Researcher: What surface does the binder cover on this bacterial nuclear transport factor 2 family protein?
The target sequence is MILRDWVNSLFAAIDRQDAAAFAAFLAEDARFAFGNLPAVAGRDAIREFVAGFFASIRAVSHSVPDAWQSGDALTCRGEVTYTRHDGSTLTVPFANVLLMAGDRVRDYRIYADTSALYAAQ
The starting antibody Fv is VH: EVKLVESGGGLVQPGGSLRLACATSGFTYGGLASSWVRQPPGKALEWLGFIRNKQNDETTEYSASVKGRFTISRDNSQSSLYLQMNTLRAEDSATYYCARRVWIGMQTTEYWGQGTLVTVSA VL: DIVMTQSPSSLAVSAGEKVTMNCKSSQSLSPSEDVVQYLAWYQQKPGQSPKLLIYWALLRASGVPDRFTGSGSGTDFALTISSVQAEDLAVYYCKQSYKKSTFGGGTKLEIK

Backbone model:
Amino acid sequence: MILRDWVNSLFAAIDRQDAAAFAAFLAEDARFAFGNLPAVAGRDAIREFVAGFFASIRAVSHSVPDAWQSGDALTCRGEVTYTRHDGSTLTVPFANVLLMAGDRVRDYRIYADTSALYAAQ
Amino acid sequence: EVKLVESGGGLVQPGGSLRLACATSGFTYGGLASSWVRQPPGKALEWLGFIRNKQNDETTEYSASVKGRFTISRDNSQSSLYLQMNTLRAEDSATYYCARRVWIGMQTTEYWGQGTLVTVSA
Amino acid sequence: DIVMTQSPSSLAVSAGEKVTMNCKSSQSLSPSEDVVQYLAWYQQKPGQSPKLLIYWALLRASGVPDRFTGSGSGTDFALTISSVQAEDLAVYYCKQSYKKSTFGGGTKLEIK
């Protein structure tokens, strides 16, 4: 599979908020780390975590102009736009570093500052 | 403001049935799982089971103490959570709470109702 | 089922003191000590419903004051209150959610 097609498929699953389709990209024993949160371990646990996040927003949309792969490391970057349930939006830059095991992701790391998504005092 | 209110508690004979409801008002998005928890007077909390959110196909799990006798369900609007209790025993006497865990940004919180008392007595 | 054991069963301290209470599980609450630990802490004040304080062993729930800190991994967990206030009079429960959830027996905190 061509790298761009694989990346587009991944973010298509994310952008339609399909936690099951997203989880199908993961190894059974995958780890998932969002920003400074501790890593969630295991495909089923990651699906549950991601489903909870999807429920907290109305919509998500990624623009991913850049992607690279070197060995088992896949890196991509771009911008993500979140639509809150009140209709307002937040757009931030992001990068992902994905460590692959065959055609599955074994370590999924997200680098993005989403502190303003549900701004705390 | 999110509020959960349990109802349907009362006095019931052993072997009887009772249906508890948990009404949610002021609902926020980001729900994870909704749970039923009970507490006999003066005793510790006991988890009974939960129902997952729609994104996780609303699957259920139950504690061994109630599996096969209790059923958790939710209505179409997700504004009400139910606990159907069958084959009730004296040891089921307790205050019954509903709880709902939600994401608020990258944090979570959990809303609890005030509880409804169930007494199983001949 | 995973058995949760809390200690001490009760304790009394003066306002302003630091308190640590413990929770031990009969098996690990995660696949590894460096990932999410499925341990939560709850506060139940007299006559009230429980309130979530700490989730994933370490993280404060929304609206919980900084004086509450969770720690631990694997099978050994602690809740620390850095400067106890009169309003902290409660029973504190730990709960695991790694498997079918179970609560500990509780630790009753009294303020002298």
């Amino acid at each position: 599979m061509i790298l761009r097609d694989w990346v587009n498929s991944l973010f298509a699953a994310i952008d339609r908020q399909d936690a099951a389709a997203f989880a199908a990209f993961l190894a059974e024993d995958a780890r998932f780390a969002f920003g400074n949160l501790p890593a969630v371990a295991g495909r089923d646990a990651i699906r549950e975590f991601v489903a909870g996040f999807f429920a907290s927003i109305r919509a998500v949309s990624h623009s991913v102009p850049d992607a690279w792969q070197s060995g088992d490391a896949l890196t991509c970057r771009g911008e993500v736009t979140y639509t809150r349930h009140d209709g307002s939006t937040l757009t931030v830059p992001f990068a992902n570093v994905l460590l692959m095991a065959g055609d599955r992701v074994r370590d999924y790391r997200i680098y993005a500052d989403t502190s303003a998504l549900y701004a705390a005092q | 403001e999110v509020k959960l209110v349990e109802s349907g508690g009362g006095l019931v004979q052993p072997g009887g049935s009772l249906r508890l409801a948990c009404a949610t008002s002021g609902f926020t998005y980001g729900g994870l799982a909704s749970s039923w928890v009970r507490q006999p007077p003066g005793k510790a909390l006991e988890w009974l089971g939960f129902i997952r959110n729609k994104q996780n196909d609303e699957t259920t799990e139950y504690s061994a103490s109630v599996k096969g006798r209790f059923t958790i369900s939710r209505d179409n609007s997700q504004s009400s959570l139910y606990l159907q209790m069958n084959t009730l025993r004296a040891e089921d006497s307790a205050t019954y709470y509903c709880a709902r865990r939600v994401w608020i940004g990258m944090q979570t919180t959990e809303y609890w109702g005030q509880g409804t008392l169930v007494t199983v007595s001949a | 089922d995973i058995v949760m054991t809390q200690s001490p069963s009760s304790l009394a301290v003066s306002a302003g003191e630091k308190v640590t209470m413990n929770c031990k599980s009969s098996q690990s609450l995660s696949p590894s000590e460096d990932v999410v630990q499925y341990l939560a802490w709850y506060q139940q004040k007299p006559g009230q419903s429980p309130k979530l304080l700490i989730y994933w062993a370490l993280l404060r729930a929304s609206g919980v004051p900084d004086r509450f800190t969770g720690s631990g991994s694997g099978t050994d967990f602690a809740l620390t209150i850095s400067s106890v206030q009169a309003e902290d009079l409660a029973v504190y429960y730990c709960k695991q959610s790694y498997k079918k959830s179970t609560f500990g027996g509780g630790t009753k905190l009294e303020i002298k």

Modeller: It covers a helix carrying the target's R47, E48, F49 and F53, the loop from L37 to A41, and the strand residues R31 and F34. The heavy chain lies mostly along the helix and the light chain over the loop, each numbered sequentially. All structures and binding changes here are computed, not measured, and reflect how a prediction model rates each variant's interface.

Researcher: What does heavy-chain R52W do to the starting parent?

Modeller: It comes out behind in the prediction. Arginine in this CDR-H2 position forms a salt bridge with the target's E48, whereas tryptophan only rests against it. An exposed carboxylate probably suits a positive partner better than a neutral ring.

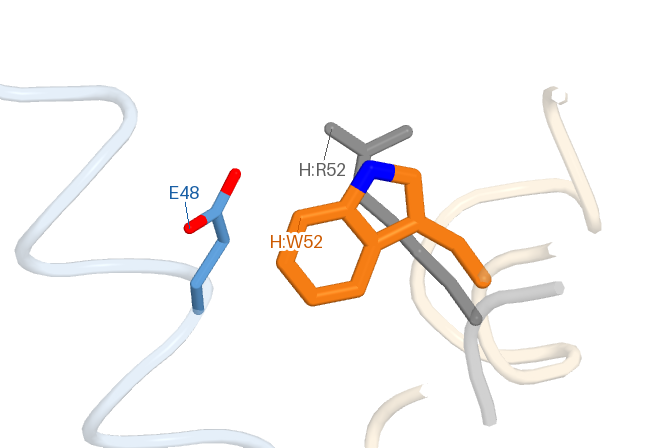
Heavy-chain R52W beside target E48, with the old side chain gray, the new one orange and target residues blue. The close-ups each come from a single predicted structure, whose polar contacts are dashed; a bond that most other predictions lack is treated as absent in the text.

Researcher: And heavy-chain M106F with light-chain V36F?

Modeller: That variant is a far poorer predicted binder. In CDR-H3, F106 keeps methionine's contacts with target F34, L37 and F53 and adds F49. In CDR-L1, F36 keeps valine's contacts and adds target L37. Light-chain P31 reaches target A41, but light-chain W56 loses target P38. The rings may crowd the site, though neither can be blamed separately.

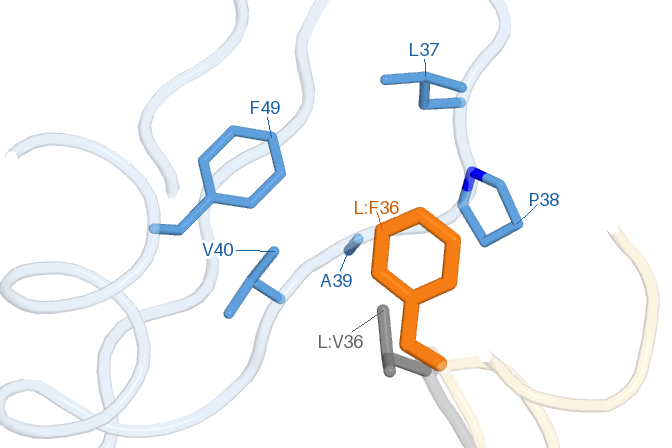
Light-chain V36F with target L37, P38, A39, V40 and F49.

Researcher: How does heavy-chain G30N fare?

Modeller: It comes out level in the prediction. This CDR-H1 glycine makes a backbone hydrogen bond with target A55, which asparagine only grazes. Heavy-chain Y29 gains contact with target S56, perhaps compensating. The parent stays.

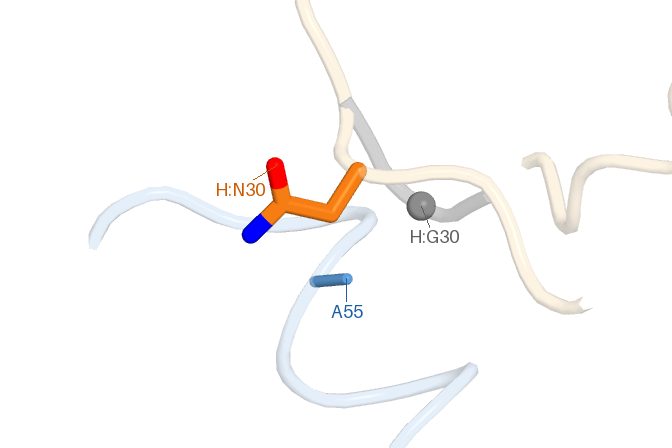
Heavy-chain G30N near target A55, with the old binder overlaid on the new pose.

Researcher: What about heavy-chain L32D?

Modeller: It is a better predicted binder and becomes the parent. Leucine in CDR-H1 lies against the target's G52, while aspartate has no lasting target contact. The contacts do not explain the gain.

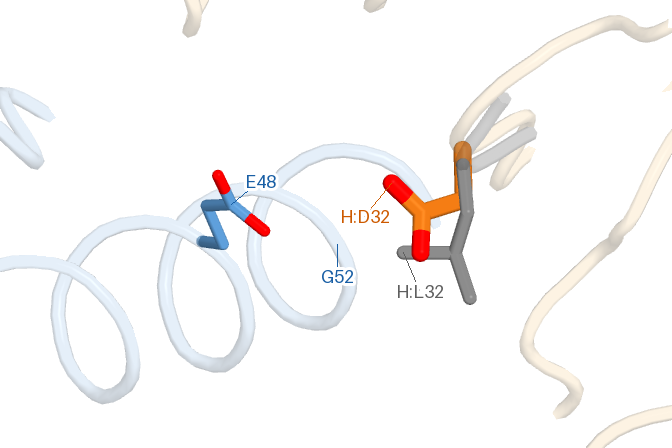
Heavy-chain L32D with target E48 and G52.

Researcher: What happens with heavy-chain N56Y?

Modeller: Predicted binding hardly moves, so the parent is kept. Asparagine in CDR-H2 touches target E48. Tyrosine lies against both R47 and E48 and hydrogen-bonds to the E48 backbone, but heavy-chain D57 loses its salt bridge with target R47. The gains and the loss may cancel.

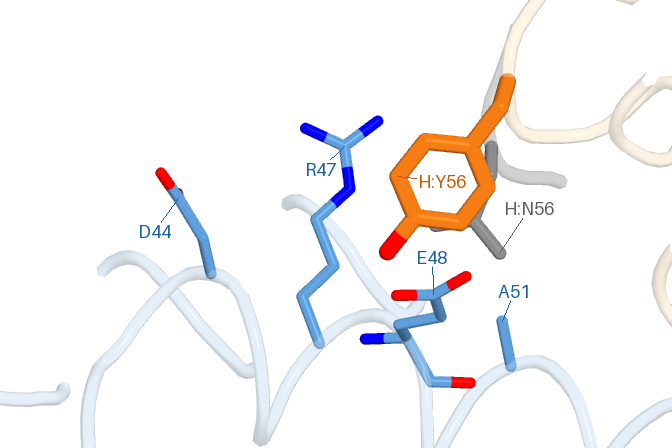
Heavy-chain N56Y with target D44, R47, E48 and A51.

Researcher: And light-chain D34E together with light-chain V36I?

Modeller: The pair comes out far behind in the prediction. Aspartate in CDR-L1 forms a salt bridge with target R31, which the longer glutamate scarcely reaches. Isoleucine keeps valine's contacts with target P38 and V40 and its backbone hydrogen bond with A39. Light-chain S32 gains a hydrogen bond to R31, while heavy-chain D57 loses its bridge to target R47. The lost bridges are plausible causes, but extra bulk at position 36 could matter too.

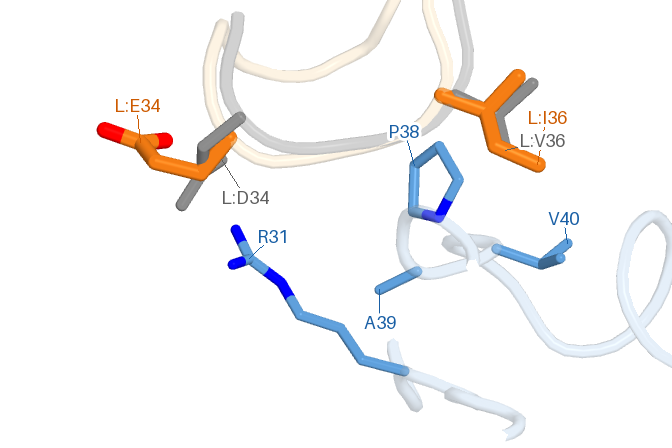
Light-chain V36I and D34E with target R31, P38, A39 and V40.

Researcher: What does heavy-chain M106L with light-chain L58I give?

Modeller: A better predicted binder, and both replacements pass into the parent. L106 meets the same target F34, L37 and F53 as methionine, and position 58 in CDR-L2 has no steady target contact either way. Leucine's less flexible side chain may suit that hydrophobic patch, but the unchanged contacts cannot show which replacement helps.

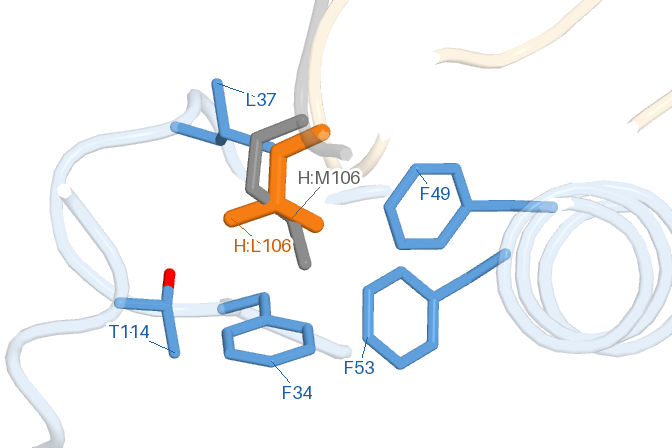
Heavy-chain M106L with target F34, L37, F49, F53 and T114.

Researcher: How about light-chain V35N?

Modeller: It falls far behind in the prediction. Valine in CDR-L1 nestles against target R31, A39 and A41. Asparagine hydrogen-bonds to R31 and still touches A41, but loses A39. The two alanines probably suit a nonpolar neighbor, and one hydrogen bond may not repay the cost of shielding an amide from water.

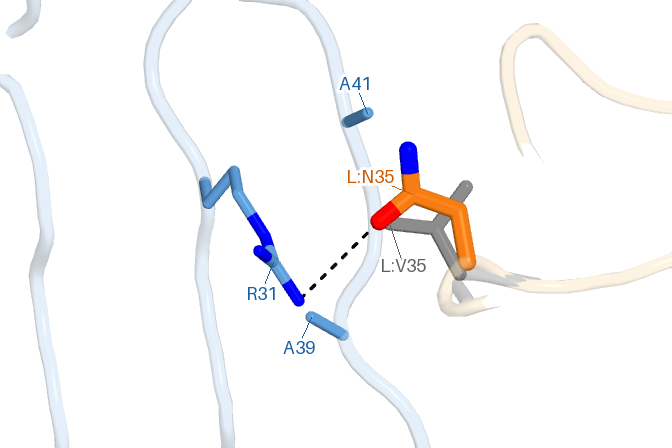
Light-chain V35N with target R31, A39 and A41.

Researcher: What if heavy-chain G30N is paired with heavy-chain R101G?

Modeller: The prediction is about the same, and neither is kept. Position 30 loses its backbone bond to target A55, while heavy-chain Y29 picks up target A55 and S56. Light-chain W56 loses target V40. Position 101 in CDR-H3 makes no stable target contact as arginine or glycine, which fits the small effect.

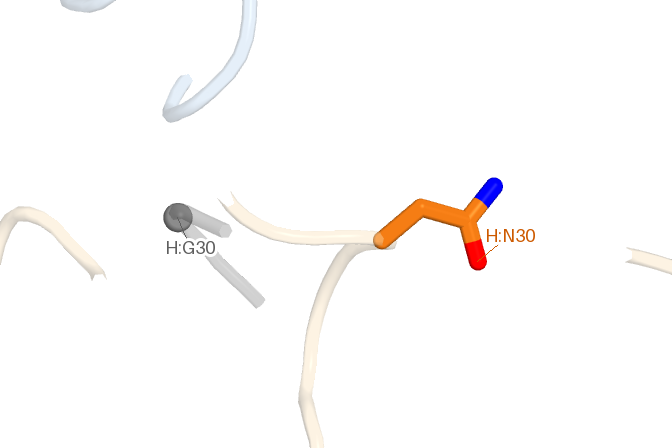
Heavy-chain G30N, with the old binder overlaid on the new pose and no target residue near enough to draw.

Researcher: And heavy-chain G30D?

Modeller: It ties with the parent in the prediction and is not carried forward. Aspartate also gives up the backbone bond to target A55, and heavy-chain Y29 again settles against target A55 and S56. This loop seems able to trade one contact for another.

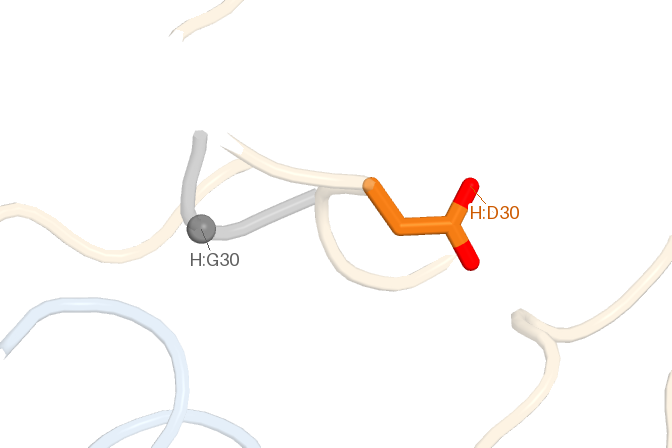
Heavy-chain G30D, with the old binder overlaid on the new pose and no target residue in range.

Researcher: How do heavy-chain G31N and light-chain D34R fare together?

Modeller: They make a poorer predicted binder. Position 31 in CDR-H1 only brushes target A55 before and after. At light-chain 34, the salt bridge with target R31 gives way to two positive charges close together. That is the likelier cause, although the replacement is not tested alone.

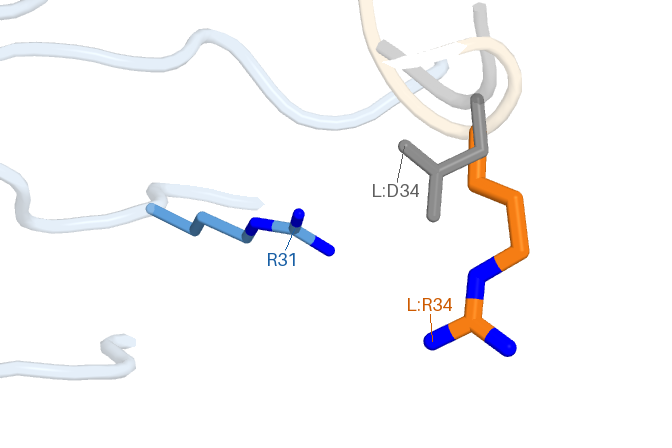
Light-chain D34R beside target R31.

Researcher: What does light-chain L59F do?

Modeller: It comes out far behind in the prediction. Leucine in CDR-L2 skims target L37 and P38. Phenylalanine presses on P38, but light-chain W56 loses target V40. The larger ring may disturb how the tryptophan sits on the loop.

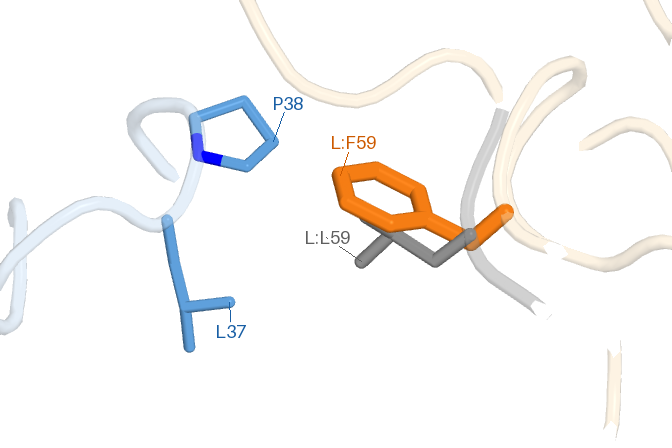
Light-chain L59F with target L37 and P38.

Researcher: And heavy-chain Y29F?

Modeller: Predicted binding is essentially unchanged, so tyrosine stays. It touches the target's H85 from CDR-H1, while phenylalanine, lacking the hydroxyl, holds no steady contact. The H85 contact apparently contributes little.

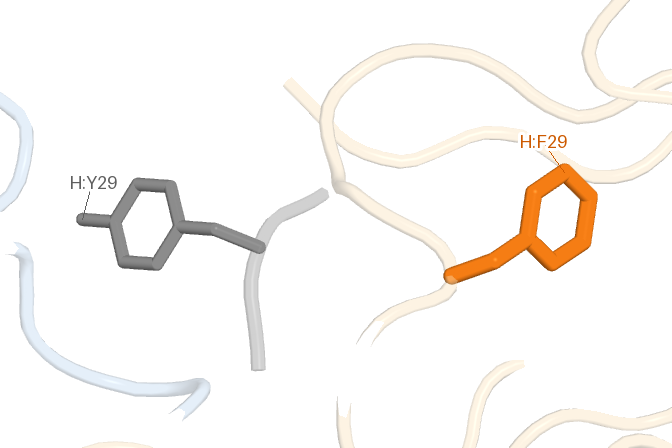
Heavy-chain Y29F, with the old binder overlaid on the new pose and no target residue close enough to show.

Researcher: What about heavy-chain N56L with light-chain S30G?

Modeller: This variant comes out ahead in the prediction and becomes the parent. Asparagine by now only grazes target R47, E48 and A51, whereas leucine lies against R47 and E48, possibly along their nonpolar stems. Heavy-chain Q55 trades contact with target A51 for a hydrogen bond to the backbone of target A19, and light-chain S32 hydrogen-bonds to target R31. Light-chain position 30 has no steady target contact, but glycine could alter CDR-L1's shape, so the credit cannot be divided.

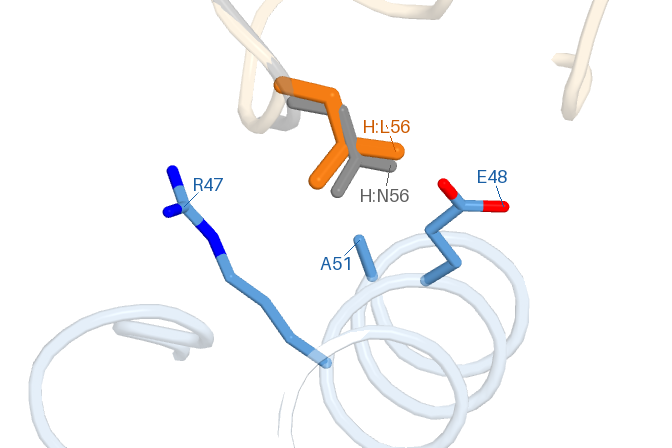
Heavy-chain N56L with target R47, E48 and A51.

Researcher: And heavy-chain G31K with heavy-chain I104V?

Modeller: The prediction puts it even with the parent, which stays. Lysine, like glycine, hardly meets target A55. Valine in CDR-H3 keeps isoleucine's contact with target Y118, so the interface changes little.

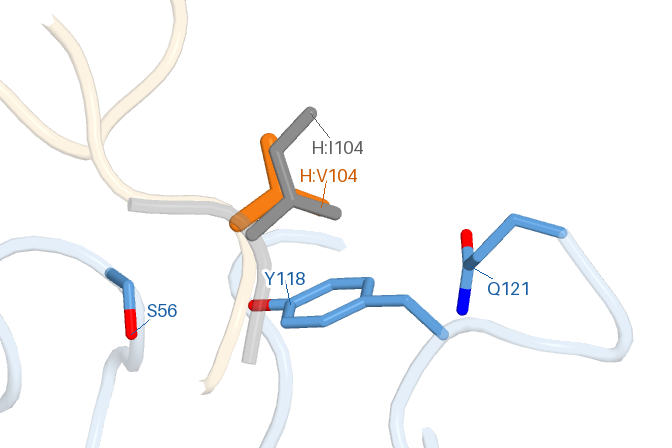
Heavy-chain I104V with target S56, Y118 and Q121.

Researcher: Which design is best overall?

Modeller: The parent carrying heavy-chain L32D, N56L and M106L with light-chain S30G and L58I. It is a far better predicted binder than the start, with a confidently modelled interface.
Its sequence is VH: EVKLVESGGGLVQPGGSLRLACATSGFTYGGDASSWVRQPPGKALEWLGFIRNKQLDETTEYSASVKGRFTISRDNSQSSLYLQMNTLRAEDSATYYCARRVWIGLQTTEYWGQGTLVTVSA VL: DIVMTQSPSSLAVSAGEKVTMNCKSSQSLGPSEDVVQYLAWYQQKPGQSPKLLIYWAILRASGVPDRFTGSGSGTDFALTISSVQAEDLAVYYCKQSYKKSTFGGGTKLEIK

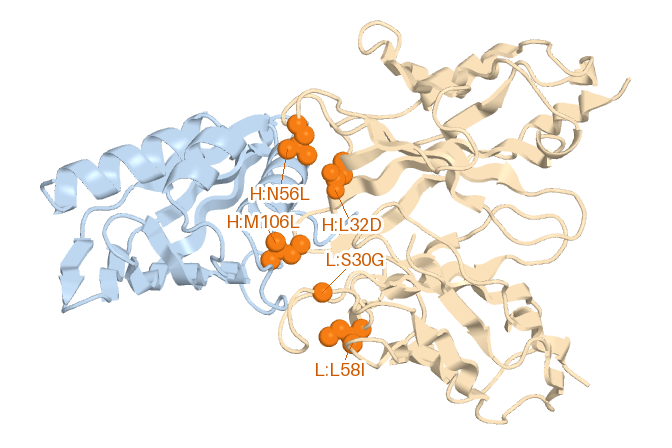
The final complex, with the target pale blue, the binder pale orange and side chains that differ from the start as orange spheres.

Researcher: What does this target want from a binder?

Modeller: The predictions favor a hydrophobic center flanked by matched charges. Heavy-chain L106 meets target F34, L37 and F53, and heavy-chain W103, never varied, covers target F49 and G52. The target's loop from L37 to A41 is held by the compact light-chain V35 and V36, along with light-chain W56 and L59. At the edges, the predictions favor heavy-chain R52 opposite target E48 and the short, acidic light-chain D34 opposite target R31.

The best design also has heavy-chain L56 against target R47 and E48, and aspartate at heavy-chain 32 for reasons the contacts leave open. Heavy-chain positions 29 to 31 appear tolerant.

The predictions disfavor breaking either charge pair, putting a polar amide at light-chain 35, or adding bulk around target P38. More contacts alone do not make a better predicted binder here, and the fit of each side chain seems to count for more.